# Fitting an antibody Fv to an XRE family regulator

The site on this XRE family transcriptional regulator from Bifidobacterium posed a problem of mixed chemistry. Its helices presented leucine, valine and methionine side chains among arginines and an aspartate, with lysines in the adjoining loop. A binder had to cover the nonpolar surface while accommodating charges that are costly to take out of water.

Target sequence: MSNLPAIEVAKRATHDTRNRVLLSKTKMTSIADASNRNRMTIAKWLDGDDMSLAAFVAAQQLSGGDPVKTLADALAGKEVA

Starting Fv: VH: QVQLQESGPGLVKPSETLSLTCTVSGFSITRSYWHWVRQAPGKGLEWLGVIVFTGKTTYNTPFTSRLTISVDTSKNQFSLKLSSVTAADTAVYYCARSFAEPLGHWGQGTLVTVSS VL: EIVLTQSPDFQSVTPKEKVTITCRASQSVSDDLHWYQQKPDQSPKLLIKHASTLESGIPSRFSGSGSGTDFTLTINSLEAEDAATYYCQQDDDDPYTFGQGTKLEIK

The predicted pose of the binder on its target:
Amino acid sequence: MSNLPAIEVAKRATHDTRNRVLLSKTKMTSIADASNRNRMTIAKWLDGDDMSLAAFVAAQQLSGGDPVKTLADALAGKEVA
Amino acid sequence: QVQLQESGPGLVKPSETLSLTCTVSGFSITRSYWHWVRQAPGKGLEWLGVIVFTGKTTYNTPFTSRLTISVDTSKNQFSLKLSSVTAADTAVYYCARSFAEPLGHWGQGTLVTVSS
Amino acid sequence: EIVLTQSPDFQSVTPKEKVTITCRASQSVSDDLHWYQQKPDQSPKLLIKHASTLESGIPSRFSGSGSGTDFTLTINSLEAEDAATYYCQQDDDDPYTFGQGTKLEIK
Repeated sequence: MSNLPAIEVAKRATHDTRNRVLLSKTKMTSIADASNRNRMTIAKWLDGDDMSLAAFVAAQQLSGGDPVKTLADALAGKEVA
Repeated sequence: QVQLQESGPGLVKPSETLSLTCTVSGFSITRSYWHWVRQAPGKGLEWLGVIVFTGKTTYNTPFTSRLTISVDTSKNQFSLKLSSVTAADTAVYYCARSFAEPLGHWGQGTLVTVSS
Repeated sequence: EIVLTQSPDFQSVTPKEKVTITCRASQSVSDDLHWYQQKPDQSPKLLIKHASTLESGIPSRFSGSGSGTDFTLTINSLEAEDAATYYCQQDDDDPYTFGQGTKLEIK
């Protein structure tokens, strides 16, 4: 089984998450509350290439995503449309 | 580092279509909400609408029949067309960016005059 | 549509005095209320985000407070460079809306 670098998997998952948040108009405060983080930290992570697991799960669920499928796709090297 | 620049004709005749383009530099257009805001001379700010990279838009209610906002991701640009203009559409037009933060990056604005 | 009503429309103020500008929303916007400064021939400049968070690079004499429907922008010791028009703006719901503006002048 070939493995992508963890950094690349995280980047793909984070970018998918950012796109889902954009398209769903999920509020930063909702993600922050659900992950017990401040709003500015969530904003920084969504604009970047990595994030905490709690923030990832919260953002995916609140934006209509499936965190399991998103990680599976990221591990498989799939890009988010 | 994010820069927005409006471009387009500064003079438009009544009943014609006002057309502007915002060019985004230093940041990918796929990563934010992209807005048009205008300001008539001596008046307040008026939000016109927003687009995301997929082409999905939301328009302010008075403009739903006349306004088209579009995006060209290959050029990192988004555009505004406002049809059937009158003198009431004379304004400075701004493009602006938001996402996790409110409208914090603005273009310099471009005056469009609607005149016979 | 959420209407934002600012008060006052205009204020002439002595330097070093405290200035208070209010913004009242027609329905709750939670803390999704932001304040902008606009000087003549310039783009609006974000001052306060999410009711009370000072934007980076903005002087500490500016502060914001409130949540829900009643919001306040305060300038604790007015300086000459603060002469401008101030707008509140909400992004809690579509369409985004601005207050009508408050123009501050120096006496």

Every structure and outcome below reflects a computed view of the interface, and none was measured in a laboratory. HC and LC mark the binder's heavy and light chains, numbered sequentially along each chain. Each mutant was made from the best design so far, the incumbent, and compared with it.

## LC p.Asp94Ser

When LC p.Asp94Ser was introduced, predicted binding weakened. The aspartate in CDR-L3 had formed a salt bridge with target Lys25, whereas serine found no lasting partner. A short, neutral hydroxyl was probably a poor substitute for a carboxylate beside this loop lysine. The starting design remained the incumbent.

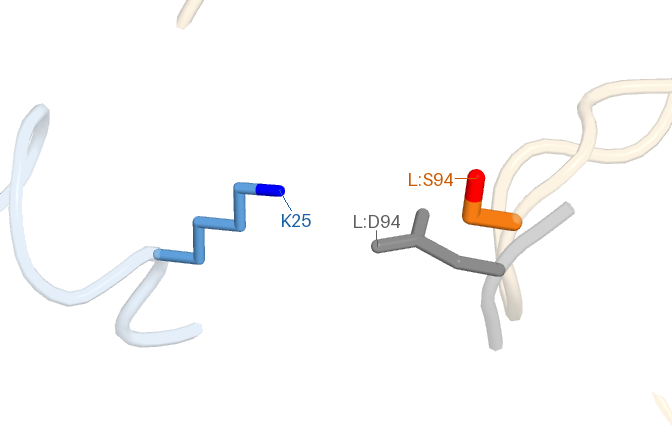
LC p.Asp94Ser beside target Lys25, with the old side chain in gray, the new one in orange and the target in blue. Dashes in these pictures mark polar contacts in a single prediction; the discussion ignores those that don't recur across predictions.

## HC p.Tyr33Thr and HC p.Phe53Tyr

As far as predicted binding went, HC p.Tyr33Thr with HC p.Phe53Tyr was strongly detrimental. In CDR-H1, Tyr33 had hydrogen-bonded to the backbone of target Leu22 and lain against Leu22 and Lys25. In CDR-H2, Phe53 had rested on target Asn19 and Leu23.

The mutant could not be placed reliably and was discarded. Threonine lacks the reach of tyrosine, and the added hydroxyl at position 53 may have been awkward, but the two effects could not be separated.

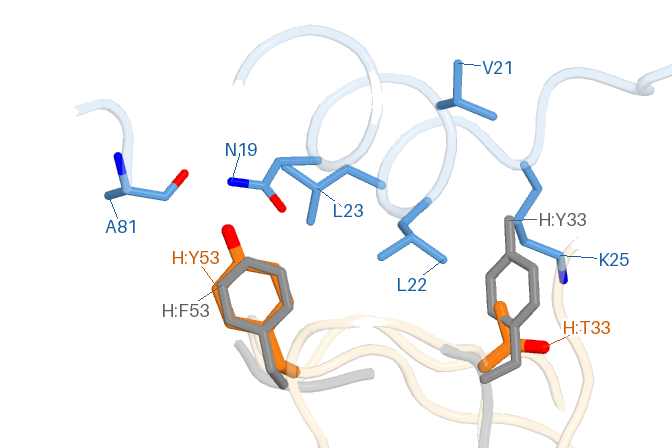
HC p.Tyr33Thr and HC p.Phe53Tyr among target residues including Asn19, Leu22, Leu23 and Lys25.

## HC p.Phe99Tyr and LC p.Asp92Tyr

Together, HC p.Phe99Tyr and LC p.Asp92Tyr weakened modelled binding. Phe99 in CDR-H3 had nestled against target Arg18, Val21, Leu22 and Leu46, while its replacement met Leu22 and Met28. LC Tyr92 kept the backbone hydrogen bond to target Lys27 but lost the aspartate's salt bridge.

Elsewhere, new hydrogen bonds joined HC Lys56 to target Leu23 and LC Asp91 to target Lys27. HC Tyr33 lost its hydrogen bond, and HC Arg97 its salt bridge with target Asp47. Either the altered ring or the missing charge could have been responsible, and neither mutation was kept.

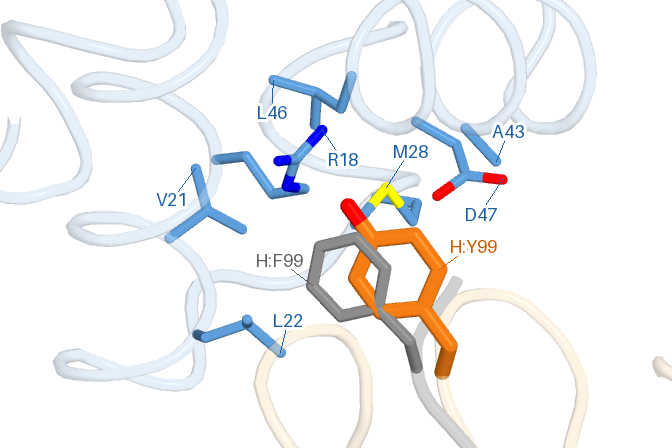
HC p.Phe99Tyr among target residues including Arg18, Val21, Leu22, Met28 and Leu46.

## HC p.Tyr33Asn

With HC p.Tyr33Asn in the binder, expected binding went down. No dependable arrangement of the complex emerged, so the new contacts were unknown. Asparagine was probably too small to replace a tyrosine that both covered target Leu22 and Lys25 and reached the Leu22 backbone. Tyrosine stayed.

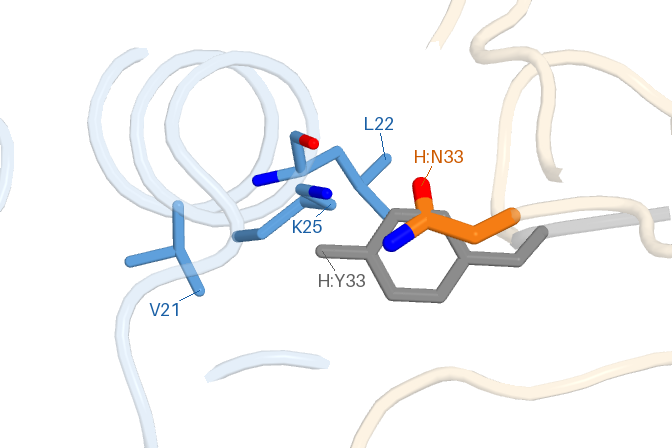
HC p.Tyr33Asn with target Val21, Leu22 and Lys25.

## HC p.Arg31Ile and HC p.Phe53Leu

Predicted binding after HC p.Arg31Ile and HC p.Phe53Leu was far worse than that of the incumbent. Arg31 in CDR-H1 had leaned on target Arg18 despite their like charges, and had engaged target Asp47 through a salt bridge and a hydrogen bond to its backbone. An isoleucine side chain could supply neither polar interaction, and leucine removed the flat ring facing target Asn19 and Leu23. The modelled complex was too uncertain to show what had happened, and the pair was dropped.

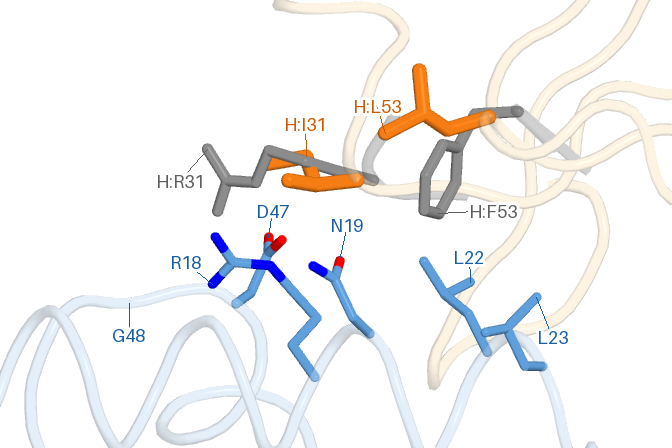
HC p.Arg31Ile and HC p.Phe53Leu among target residues including Arg18, Asn19, Leu23 and Asp47.

## HC p.Phe53His

When HC p.Phe53His was introduced, predicted binding improved. Histidine still lay against target Leu23 but no longer against Asn19. A smaller, more polar ring may have suited a spot where a leucine bordered an amide.

The contacts did not fully explain the gain, because HC Arg31 and HC Arg97 lost their salt bridges with target Asp47. Those pairings were apparently dispensable in this setting. The mutant became the incumbent.

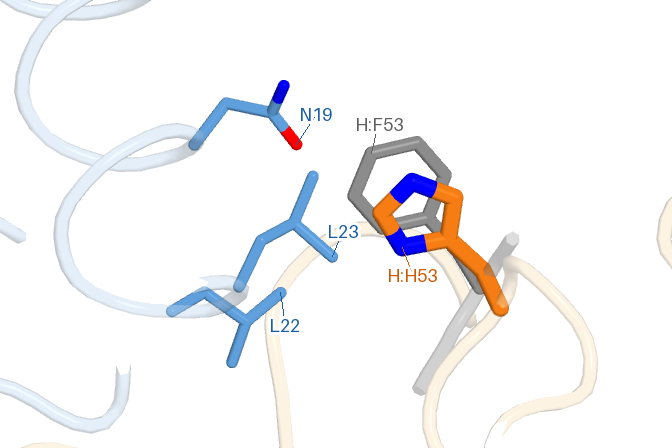
HC p.Phe53His with target Asn19, Leu22 and Leu23.

## LC p.Asp92Glu

In terms of computed binding, LC p.Asp92Glu was roughly neutral. Glutamate preserved both the salt bridge and the backbone hydrogen bond to target Lys27, whose flexibility presumably absorbed the extra methylene. Meanwhile, HC His53 traded its contact with target Leu23 for a hydrogen bond to Asn19. The incumbent kept its aspartate.

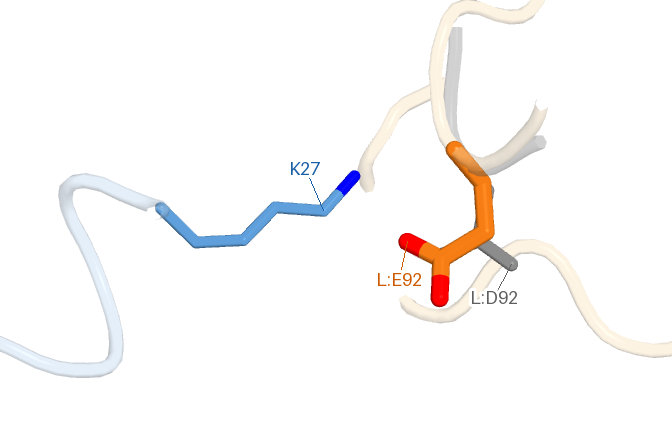
LC p.Asp92Glu beside target Lys27.

## HC p.Tyr33Gln

HC p.Tyr33Gln greatly weakened predicted binding. Glutamine retained the hydrogen bond to the backbone of target Leu22 but lost the ring's packing against Leu22 and Lys25. HC His53 also left target Leu23. A new hydrogen bond from HC Lys56 to the Leu23 backbone and contact between HC Phe99 and target Leu46 did not compensate.

Since the hydrogen bond at position 33 survived, much of tyrosine's value probably lay in its broad aromatic surface, a reading that also fitted the asparagine and threonine mutants. The mutation was rejected.

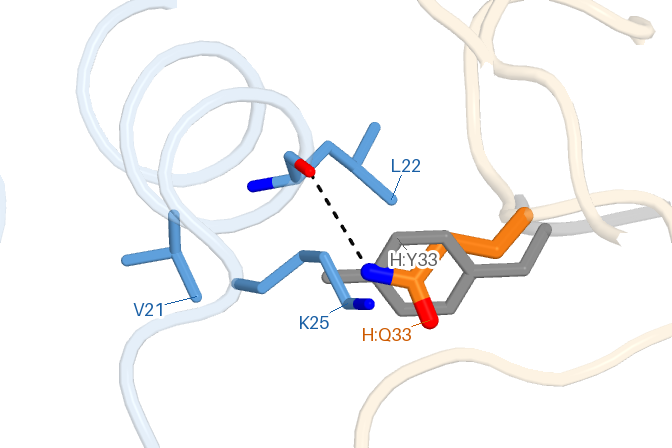
HC p.Tyr33Gln with target Val21, Leu22 and Lys25.

## HC p.Thr30Leu and LC p.Asp32Lys

With HC p.Thr30Leu and LC p.Asp32Lys in place, modelled binding went down. HC position 30 only grazed target Asn19 and Leu22, before and after. In the incumbent, LC Asp32 of CDR-L1 had formed salt bridges with target Lys27 and Arg39. Lysine instead put a positive charge near Lys27, and LC Asp92 lost its own bridge to that residue, although HC His53 gained a hydrogen bond to target Asn19.

Charge repulsion was the likelier cause, but the reversal was not tested alone. Neither mutation was carried forward.

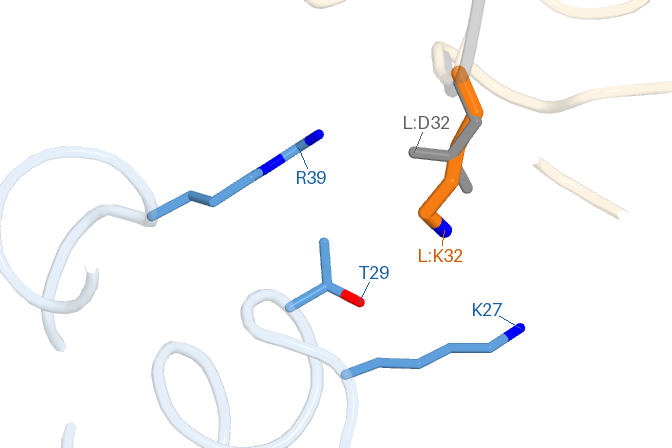
LC p.Asp32Lys with target Lys27, Thr29 and Arg39.

## HC p.Val52Phe

Expected binding after HC p.Val52Phe was far below that of the incumbent. This CDR-H2 valine had merely brushed target Leu23, and the mutant yielded no trustworthy complex. The larger ring may have crowded the target helix or the binder's own loops, since a light contact need not mean spare room. Valine was retained.

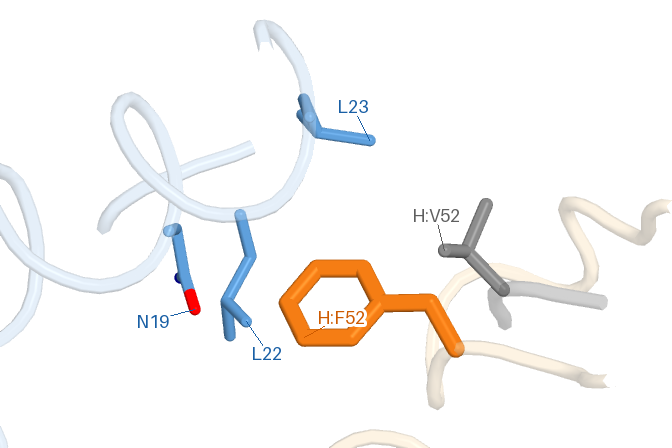
HC p.Val52Phe with target Asn19, Leu22 and Leu23.

## HC p.Arg31Lys and LC p.Asp31Thr

When HC p.Arg31Lys and LC p.Asp31Thr were introduced, predicted binding improved. In the incumbent, HC Arg31 had pressed against the like-charged target Arg18. Lysine avoided that close approach, and its backbone hydrogen-bonded to Arg18. In CDR-L1, threonine gave up the aspartate's salt bridge with target Arg39 and only skimmed that residue.

Relief of repulsion may have outweighed the lost bridge, though neither mutation could be credited alone. Both joined HC His53 in the new incumbent.

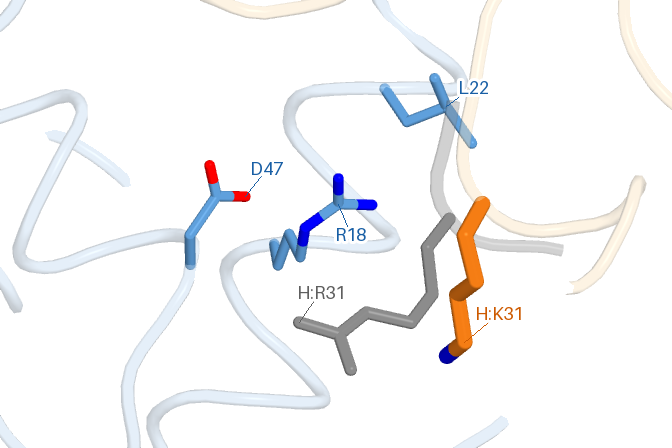
HC p.Arg31Lys with target Arg18, Leu22 and Asp47.

## HC p.Lys31Arg and HC p.His53Phe

For modelled binding, HC p.Lys31Arg with HC p.His53Phe was severely detrimental. Arginine regained its salt bridge and hydrogen bond with target Asp47, but the backbone bond to target Arg18 gave way to neighboring like charges. Phenylalanine sat on target Asn19 and Leu22 instead of Leu23, and LC Thr53 lost contact with target Met40.

These reversions left LC Thr31 as the only difference from the start, suggesting that it could not sustain the gains by itself. The incumbent stood.

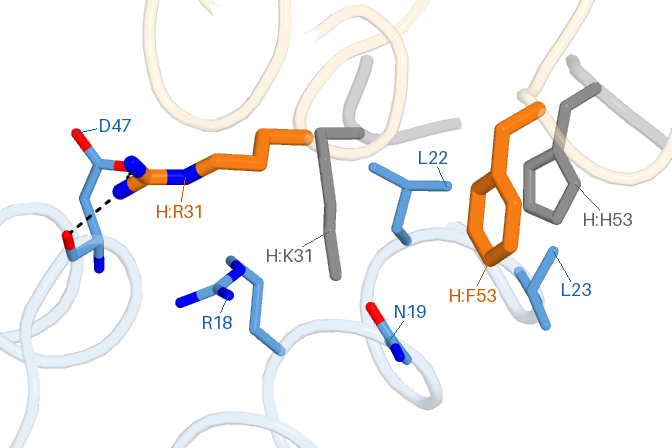
HC p.Lys31Arg and HC p.His53Phe with target Arg18, Asn19, Leu22, Leu23 and Asp47.

## HC p.Ser98Glu and LC p.Asp92Ser

Together, HC p.Ser98Glu and LC p.Asp92Ser sharply weakened predicted binding. Ser98 in CDR-H3 had made no consistent target contact, while LC Asp92 had paired with target Lys27. The mutant's position on the target was unresolved. Serine could not form that salt bridge, and a larger, charged glutamate might have disturbed the loop carrying HC Phe99. Either could have mattered, and both were discarded.

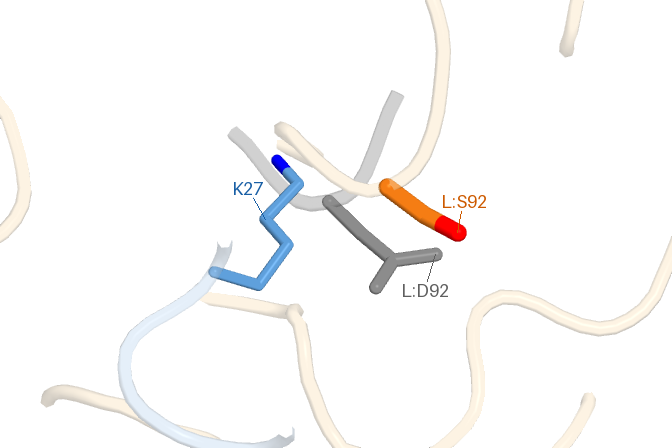
LC p.Asp92Ser beside target Lys27.

## HC p.Thr30Met

With HC p.Thr30Met in the binder, computed binding stayed about the same. Threonine had made glancing contact with target Leu22, and methionine did little more with Asn19 and Leu22. LC Thr53 lost its contact with target Met40. Position 30 seemed too peripheral for extra nonpolar surface to help, and threonine stayed.

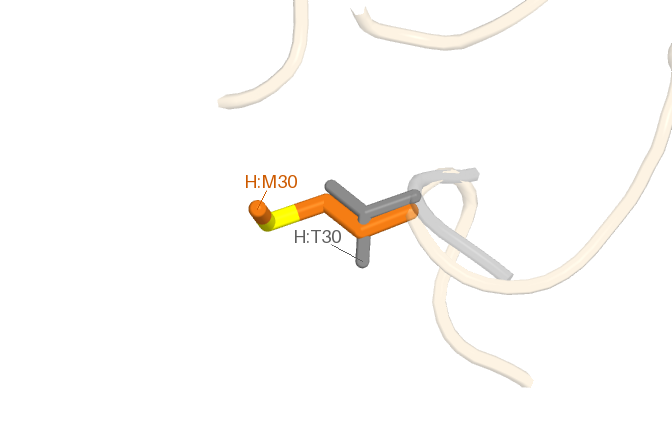
HC p.Thr30Met, with no target residue near enough to be drawn.

## HC p.Phe99Asp

Predicted binding after HC p.Phe99Asp was much poorer than that of the incumbent. The ring had covered target Arg18, Val21 and Leu22, and no reliable bound structure was obtained without it. Although aspartate might in principle pair with Arg18, it probably sacrificed too much packing and brought a charge to a largely nonpolar patch. Phenylalanine was kept.

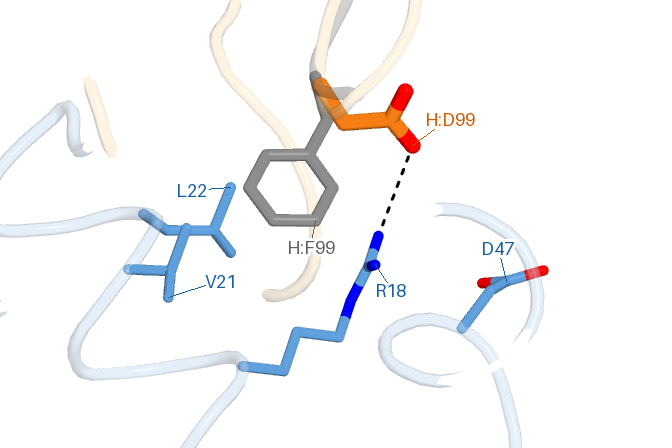
HC p.Phe99Asp with target Arg18, Val21, Leu22 and Asp47.

## The resulting design

The best design carried HC p.Arg31Lys, HC p.Phe53His and LC p.Asp31Thr. It was predicted to bind far better than the starting Fv, and its interface was modelled with confidence.

Final Fv: VH: QVQLQESGPGLVKPSETLSLTCTVSGFSITKSYWHWVRQAPGKGLEWLGVIVHTGKTTYNTPFTSRLTISVDTSKNQFSLKLSSVTAADTAVYYCARSFAEPLGHWGQGTLVTVSS VL: EIVLTQSPDFQSVTPKEKVTITCRASQSVSTDLHWYQQKPDQSPKLLIKHASTLESGIPSRFSGSGSGTDFTLTINSLEAEDAATYYCQQDDDDPYTFGQGTKLEIK

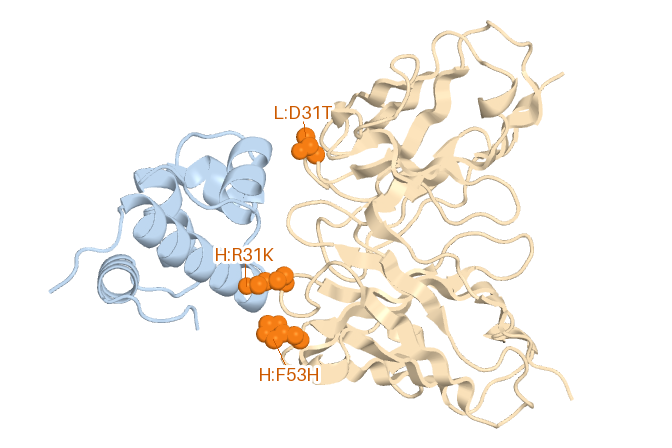
The whole final complex, with the target in pale blue, the binder in pale orange and the side chains that differ from the start as orange spheres.

## What the target asked of a binder

The predictions favored aromatic coverage around target Leu22, supplied by HC Tyr33 and HC Phe99, with a compact valine at HC position 52. Beside target Leu23, they preferred histidine to phenylalanine at HC position 53. Near target Arg18, they favored HC Lys31, at least in combination with LC Thr31. HC Thr54, HC Ala100, LC His50 and LC Thr53 also met the target but were never varied.

On the light chain, the predictions favored acids facing the target's basic residues: LC Asp94 for Lys25, aspartate or glutamate at LC position 92 for Lys27, and probably LC Asp32 for Arg39. Not every salt bridge was needed, since the best design lacked those to target Asp47 and the one from LC position 31.

The changes to avoid, by these predictions, were smaller polar residues in place of the central rings, added bulk at HC position 52, and loss or reversal of negative charge opposite the target's loop lysines.